Designing a nanobody against single-stranded DNA-binding protein

How does a binder hold a surface that mixes charged side chains with greasy ones? This site on single-stranded DNA-binding protein has strands rich in arginine and lysine, interspersed with glutamates and aromatic rings, and a loop that presents a proline and a phenylalanine. Covering nonpolar groups is generally favorable, but charged groups need partners to replace the water they lose.

Target sequence: MNTNYLENNHLVLVGKVTSDKKFSHEIYGEKFYIFDLEVPRLSGNADIIPITISERLLEKEDLEIDKKIIVEGQFRSYNSYQNERNKLVLTVFAKDVKFIENQDEEIQASKDFVSNEVTLNGYICKKPIYRQTPFGREIADLLLAVNRAYNKSDYIPCIAWGRNARFCENIEVGTEVKVVGRVQSRTYEKKYEDGTSETKVAYEVSISSLEIVKQDDDENQNDMVNEEEQKEAM

Starting nanobody: EVQLVESGGGLVQPGRSLTLSCAASGFTVSIDEMGWYRQAPGKQRELVAAIDDGSTKYADSVKGRFTISRDNAKNSIYLQMNSLRPEDTALYYCAAYTYGPNSRLYWGQGTQVTVSS

Here is the predicted structure of the unmutated complex.
Amino acid sequence: MNTNYLENNHLVLVGKVTSDKKFSHEIYGEKFYIFDLEVPRLSGNADIIPITISERLLEKEDLEIDKKIIVEGQFRSYNSYQNERNKLVLTVFAKDVKFIENQDEEIQASKDFVSNEVTLNGYICKKPIYRQTPFGREIADLLLAVNRAYNKSDYIPCIAWGRNARFCENIEVGTEVKVVGRVQSRTYEKKYEDGTSETKVAYEVSISSLEIVKQDDDENQNDMVNEEEQKEAM
Amino acid sequence: EVQLVESGGGLVQPGRSLTLSCAASGFTVSIDEMGWYRQAPGKQRELVAAIDDGSTKYADSVKGRFTISRDNAKNSIYLQMNSLRPEDTALYYCAAYTYGPNSRLYWGQGTQVTVSS
Repeated sequence: MNTNYLENNHLVLVGKVTSDKKFSHEIYGEKFYIFDLEVPRLSGNADIIPITISERLLEKEDLEIDKKIIVEGQFRSYNSYQNERNKLVLTVFAKDVKFIENQDEEIQASKDFVSNEVTLNGYICKKPIYRQTPFGREIADLLLAVNRAYNKSDYIPCIAWGRNARFCENIEVGTEVKVVGRVQSRTYEKKYEDGTSETKVAYEVSISSLEIVKQDDDENQNDMVNEEEQKEAM
Repeated sequence: EVQLVESGGGLVQPGRSLTLSCAASGFTVSIDEMGWYRQAPGKQRELVAAIDDGSTKYADSVKGRFTISRDNAKNSIYLQMNSLRPEDTALYYCAAYTYGPNSRLYWGQGTQVTVSS
């Protein structure tokens, strides 16, 4: 069973439907739709997150604006050709959905789940970019390659903060890491050379914890210990 | 038009309190961090306090005396300034920072705080 791939890309969102569903694509007769989910932050802000969902998950209850739901799934990426270039597009691919019907269920969900939590196990696929904001906040931009079955990968932008950002400054490409964080959206203005501008949305994981996964490092550490022991015995 | 409007400055005696407010308007993009800077006569502008999506940061000189807070529904921040000292006298500026490809720091006009007996 593909439990390693389920464990390496897992998210839970608890939020409110804020758009109608729109047809996205069909695979082997199964229709998929995209809709927006509003996920609150503790600060009172909210993130608007695109969800891709199979029609099969909507057989018993359909989406309605303002309906509160729990989405479990994966944070995925794909390349899309737009405006004469390839563009990385992010979506939450729903594996399961639960509709919250009343206030008691909503209270129980807040006890059972962090309302926005994603866990990714993947590989640093480009050199992280460390920087400081004018307010002295340390951040690092990462791109994580997260493998799926059939030799597919999702490329997930992440932001590390503070101590995690400093740690990322010298991390090597190809290092396997586990991150826990939240999916967030940001609007920004993109200006074009002709003087026009466009408001765009970026999606990313805001990292709360980051650690190196040591699969082959034990062999390296054992080799180093053995080498040191040989030197000392000599 | 993007505007940051400060209010709440004034003349106060040492040991007293003031609350500064800053309202942001005209932003069409996410404001990722907001905060307060101050500039005393003859000195460089210095960071006083900052707040983002749940984290705060303070200059060492104000820790324990000043508290920053944010009301996202009003797109506003506040600075509660307690136990004011003459060295807190300065022009206080609200600032906002946007992440992303065209990241930018925005400034208000400033509100004067004078701590004097």

Residues are numbered sequentially along each chain, not by an antibody scheme. All structures and binding changes here are computed predictions rather than measurements.

At the start, binder Tyr37, Leu47, Ala50, Ala95, Tyr97 and Leu105 gather around target Phe135. The binder's CDR1 loop lies against target Thr187 to Glu189, while its CDR2 aspartates pair with target Arg41, Arg137 and Arg182. Each design makes one mutation in the best design so far, the incumbent, and is compared with it.

1. Would you expect Gly54Asp to help this binder engage the target? Yes, it is predicted to help. Gly54 in CDR2 has no steady contact with the target, whereas aspartate forms a salt bridge with target Arg137. Giving this positive side chain another acidic partner probably explains the gain. Asp54 is carried forward.

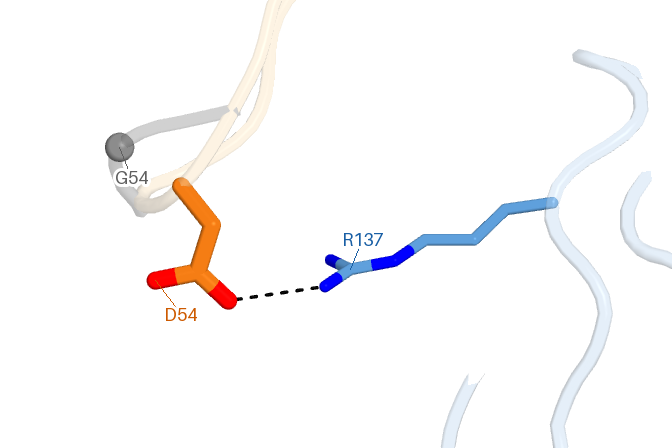
Gly54Asp is shown with target Arg137, with the old residue in gray, the new one in orange and target residues in blue. Here and below, any dashes link polar atoms that lie close in one sampled model; the text counts only contacts that most of the models share.

2. Which tag fits the Ser30Arg variant: better, worse or tie? Worse, by prediction. Ser30 in CDR1 rests against target Arg186 and hydrogen-bonds to the backbone of target Thr187 through both its backbone and its side chain. Arginine keeps a bond to Thr187 and reaches target Asp47 and the Ala46 backbone, but it gives up the backbone pairing and brings positive charge near target Arg41. Binder Asp53 also loses its hydrogen bond to target Ser43. These costs seem to outweigh the new salt bridge to Asp47, and Ser30 stays.

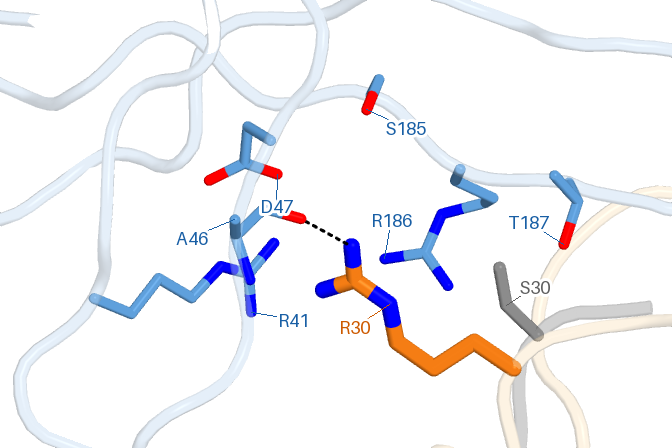
Ser30Arg is shown with target Arg41, Ala46, Asp47, Arg186 and Thr187.

3. What's the likely effect of Asn102Asp? Likely no real change in predicted binding. Either residue at this CDR3 position hydrogen-bonds to the backbone of target Glu189. Aspartate adds contact with that glutamate but also brings like charges together, and the effects may cancel. The incumbent keeps Asn102.

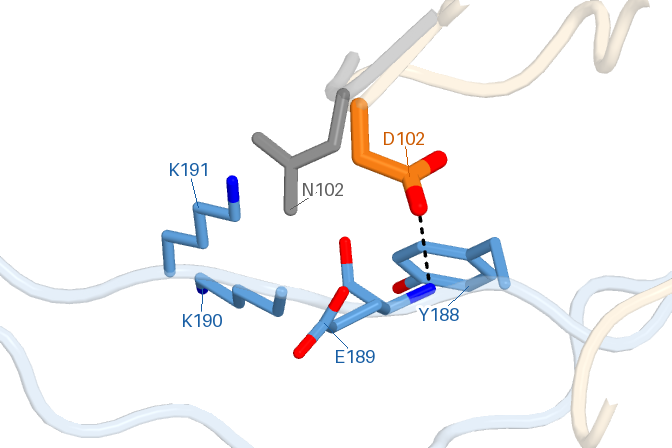
Asn102Asp is shown with target Tyr188, Glu189, Lys190 and Lys191.

4. Would you expect Tyr99Ser to help engagement? No, it is expected to hinder it. Tyr99 in CDR3 lies against target Thr133 and Trp161. Serine only grazes target Arg186, and the nanobody settles into a different pose. A short side chain probably cannot reach far enough to support this part of the interface, so Tyr99 stays.

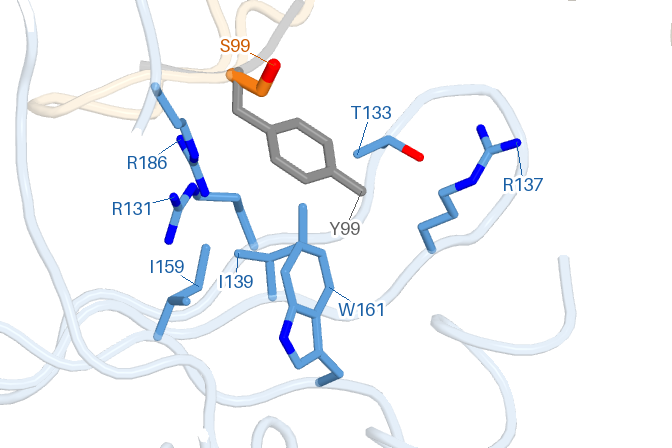
Tyr99Ser is shown with target residues including Thr133, Trp161 and Arg186.

5. Is the Lys57Arg variant better, worse or a tie? Far better, as computed. Both residues hydrogen-bond from CDR2 to the backbone of target Phe135, but arginine also lies against target Arg137 despite their shared charge. Binder Asp54 gains packing with Arg137, and binder Tyr99 with target Ile139. The flat ends of arginines can stack, especially with acids nearby, which may contribute to a snugger fit. Arg57 joins Asp54 in the incumbent.

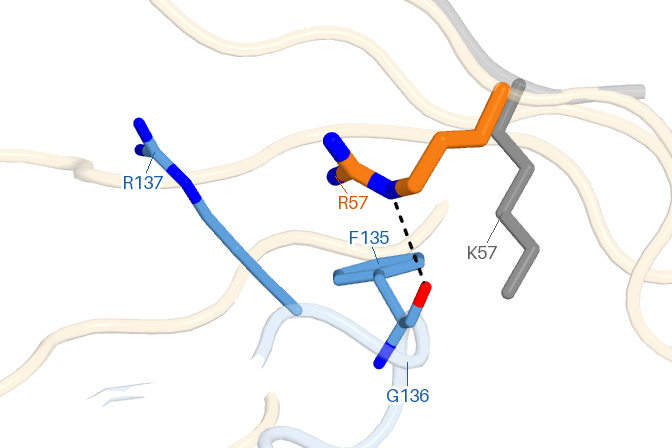
Lys57Arg is shown with target Phe135, Gly136 and Arg137.

6. What's the likely effect of Ala96Asp? Likely a large loss in predicted binding. Ala96 in CDR3 only brushes target Phe135. With aspartate, the nanobody cannot be placed reliably on the target, so there are no contacts to explain the loss. Ala96 stays.

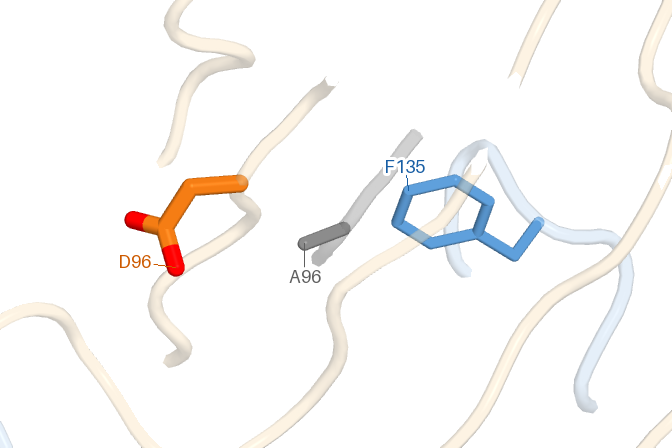
Ala96Asp is shown with target Phe135.

7. Would you expect Ala96Arg to help this binder? No, it is predicted to hinder engagement severely. In place of alanine's light touch on target Phe135, arginine hydrogen-bonds to the backbone of target Thr187, and binder Asn102 gains contact with target Tyr188. However, binder Ser30 loses its backbone pairing with Thr187, and binder Val29 comes away from target Tyr188 and Glu189. Since both charges fare badly, position 96 may need a small, neutral residue. The incumbent stands.

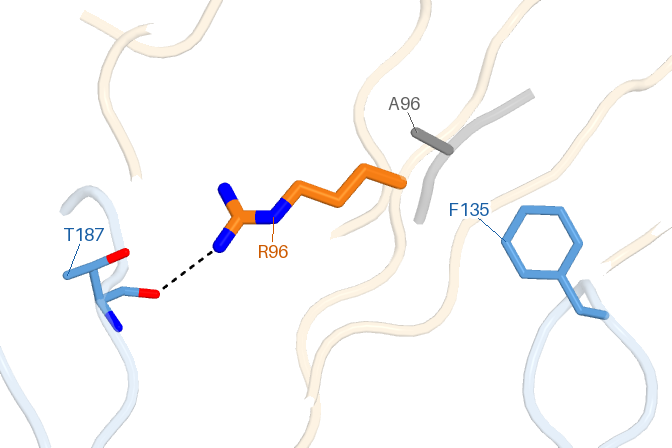
Ala96Arg is shown with target Phe135 and Thr187.

8. How would you tag Asn102Ser: better, worse or tie? A predicted tie. Serine preserves the hydrogen bond to the backbone of target Glu189 and gives up asparagine's contact with target Lys191, which apparently matters little. The mutation is not carried forward.

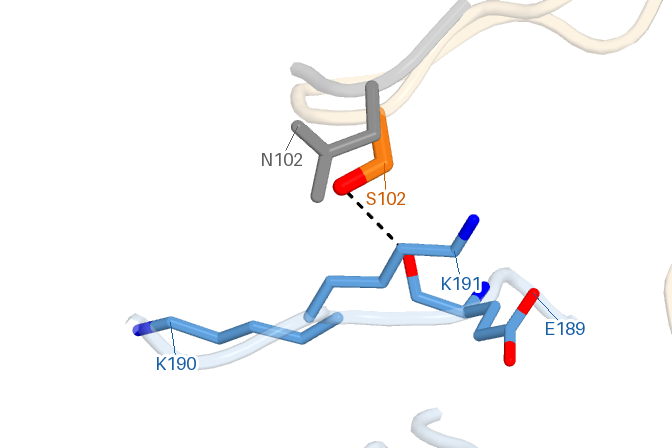
Asn102Ser is shown with target Glu189, Lys190 and Lys191.

9. What is Tyr97Asn likely to do? The prediction is a large loss in binding. Tyr97 in CDR3 covers target Thr133, Pro134 and Phe135. Asparagine still meets the proline and phenylalanine but no longer the threonine, and binder Glu33 loses contact with target Arg137. A small polar amide is probably a poor substitute for a broad ring against this largely nonpolar patch. Tyr97 stays.

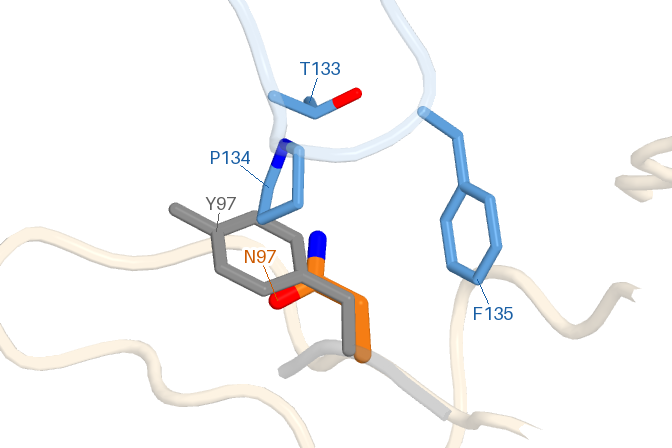
Tyr97Asn is shown with target Thr133, Pro134 and Phe135.

10. Would you expect Tyr99Arg to help the binder engage? Yes, modelled binding improves. In the incumbent, tyrosine contacts target Thr133, Ile139 and Trp161 and hydrogen-bonds to target Arg137. Arginine trades these for a salt bridge with target Glu204, packing against target Ile159 and Arg186, and a hydrogen bond from its own backbone to Arg186. Binder Asp32 gains a salt bridge with Arg186, while binder Asp54 loses its packing against Arg137. The new charge pairs seem to outweigh the closeness of the target's positive Arg131 and Arg186. Arg99 is carried forward.

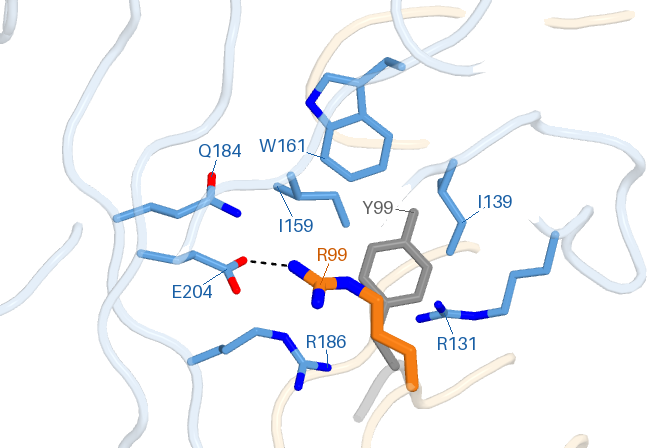
Tyr99Arg is shown with target residues including Arg131, Ile159, Trp161, Arg186 and Glu204.

11. Which tag suits Asp32Tyr: better, worse or tie? Far worse, by prediction. This CDR1 mutation exchanges the salt bridge with target Arg186 for a hydrogen bond to target Arg137 and contact with target Trp161. Binder Glu33 and Asp53 lose packing against target Arg137 and Arg41, respectively, and binder Arg104 comes near the like charge of target Lys191. An acid may be especially useful here because binder Arg99 also sits beside Arg186. Asp32 stays.

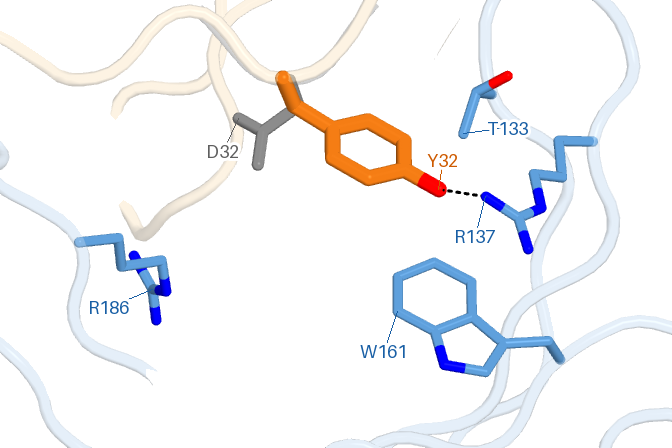
Asp32Tyr is shown with target Thr133, Arg137, Trp161 and Arg186.

12. What's the likely effect of Ala95Met? Likely a loss in computed binding. Ala95 in CDR3 sits against target Phe135, whereas methionine meets target Pro134 in an altered pose. The longer side chain probably crowds the space that receives the phenylalanine ring. The incumbent keeps Ala95.

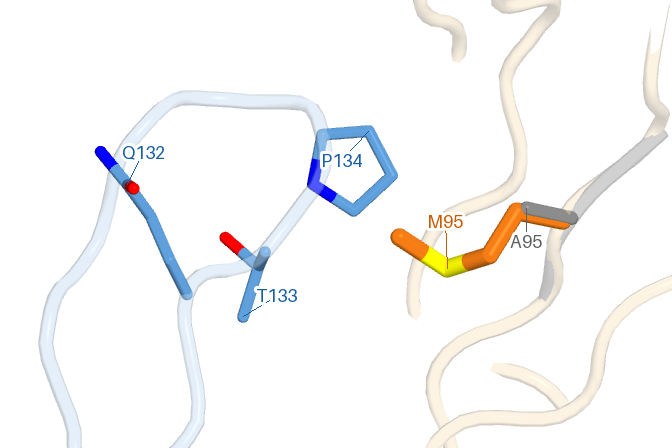
Ala95Met is shown with target Gln132, Thr133 and Pro134, with the old binder laid onto the new pose.

13. Would you expect Glu33Leu to help engagement? No, it is expected to hinder it greatly. Leucine at this CDR1 position touches target Thr133, Phe135 and Arg137 as glutamate does, but its side chain cannot hydrogen-bond to Thr133. In the binder's CDR2, Asp52 loses packing against Arg137, Asp54 loses its salt bridge to that residue, and Asp53 loses a hydrogen bond to target Asn45. Glu33 appears to support a wider polar network, and it stays.

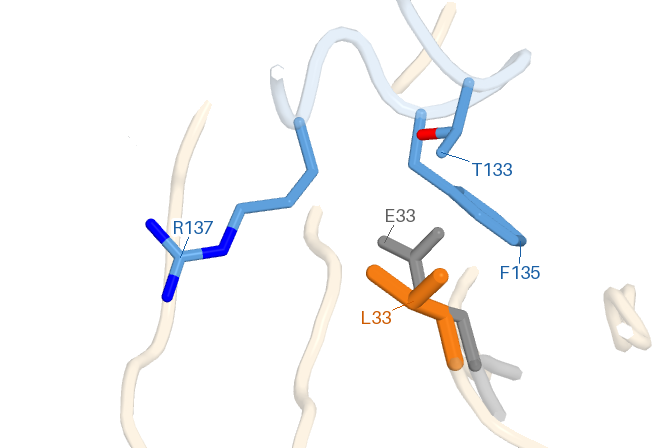
Glu33Leu is shown with target Thr133, Phe135 and Arg137.

14. With Arg99 now in the binder, is Asn102Ser better, worse or a tie? Again a predicted tie. This time serine loses asparagine's hydrogen bond to the backbone of target Glu189 and only skims that residue and target Lys191. Even this bond seems dispensable. The incumbent is unchanged.

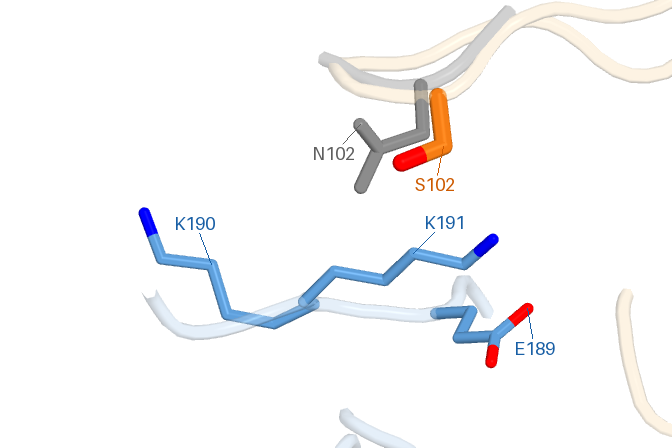
Asn102Ser is shown beside target Glu189, Lys190 and Lys191.

15. What's the likely effect of Val29Ser? Likely no real change in modelled binding. Val29 in CDR1 rests along target Thr187, Tyr188 and Glu189. Serine replaces that packing with a hydrogen bond to the Glu189 backbone, apparently an even trade. Val29 stays.

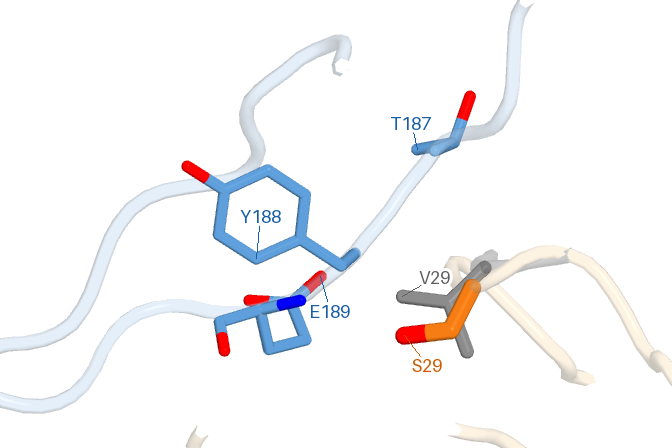
Val29Ser is shown with target Thr187, Tyr188 and Glu189.

The best design overall is Gly54Asp/Lys57Arg/Tyr99Arg. It is predicted to bind far better than the starting nanobody, and its interface is modelled with confidence.

Final sequence: EVQLVESGGGLVQPGRSLTLSCAASGFTVSIDEMGWYRQAPGKQRELVAAIDDDSTRYADSVKGRFTISRDNAKNSIYLQMNSLRPEDTALYYCAAYTRGPNSRLYWGQGTQVTVSS

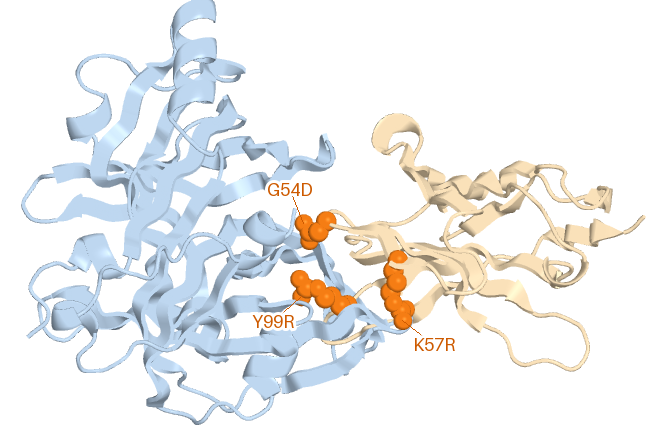
The whole final complex is shown with the target in pale blue, the binder in pale orange and the Gly54Asp/Lys57Arg/Tyr99Arg side chains as orange spheres.

What does this target want from a binder? The predictions favor a close fit around target Pro134 and Phe135, with an aromatic ring at binder position 97 and small residues at 95 and 96. They also favor acids facing the target's arginines: binder Asp32 for Arg186, and binder Glu33 and Asp54 around Arg137, alongside the untested Asp52 and Asp53. Serine at binder position 30 suits the backbone pairing with target Thr187.

Despite the site's positive charge, arginine is favored at binder position 57, which bonds to the target's Phe135 backbone, and at 99, which reaches target Glu204. Binder positions 29 and 102 tolerate the small polar replacements tried. The predictions argue against bulk at 95, larger charged residues at 96, arginine at 30, short side chains at 97 or 99, and trading the acids at 32 or 33 for greasier residues.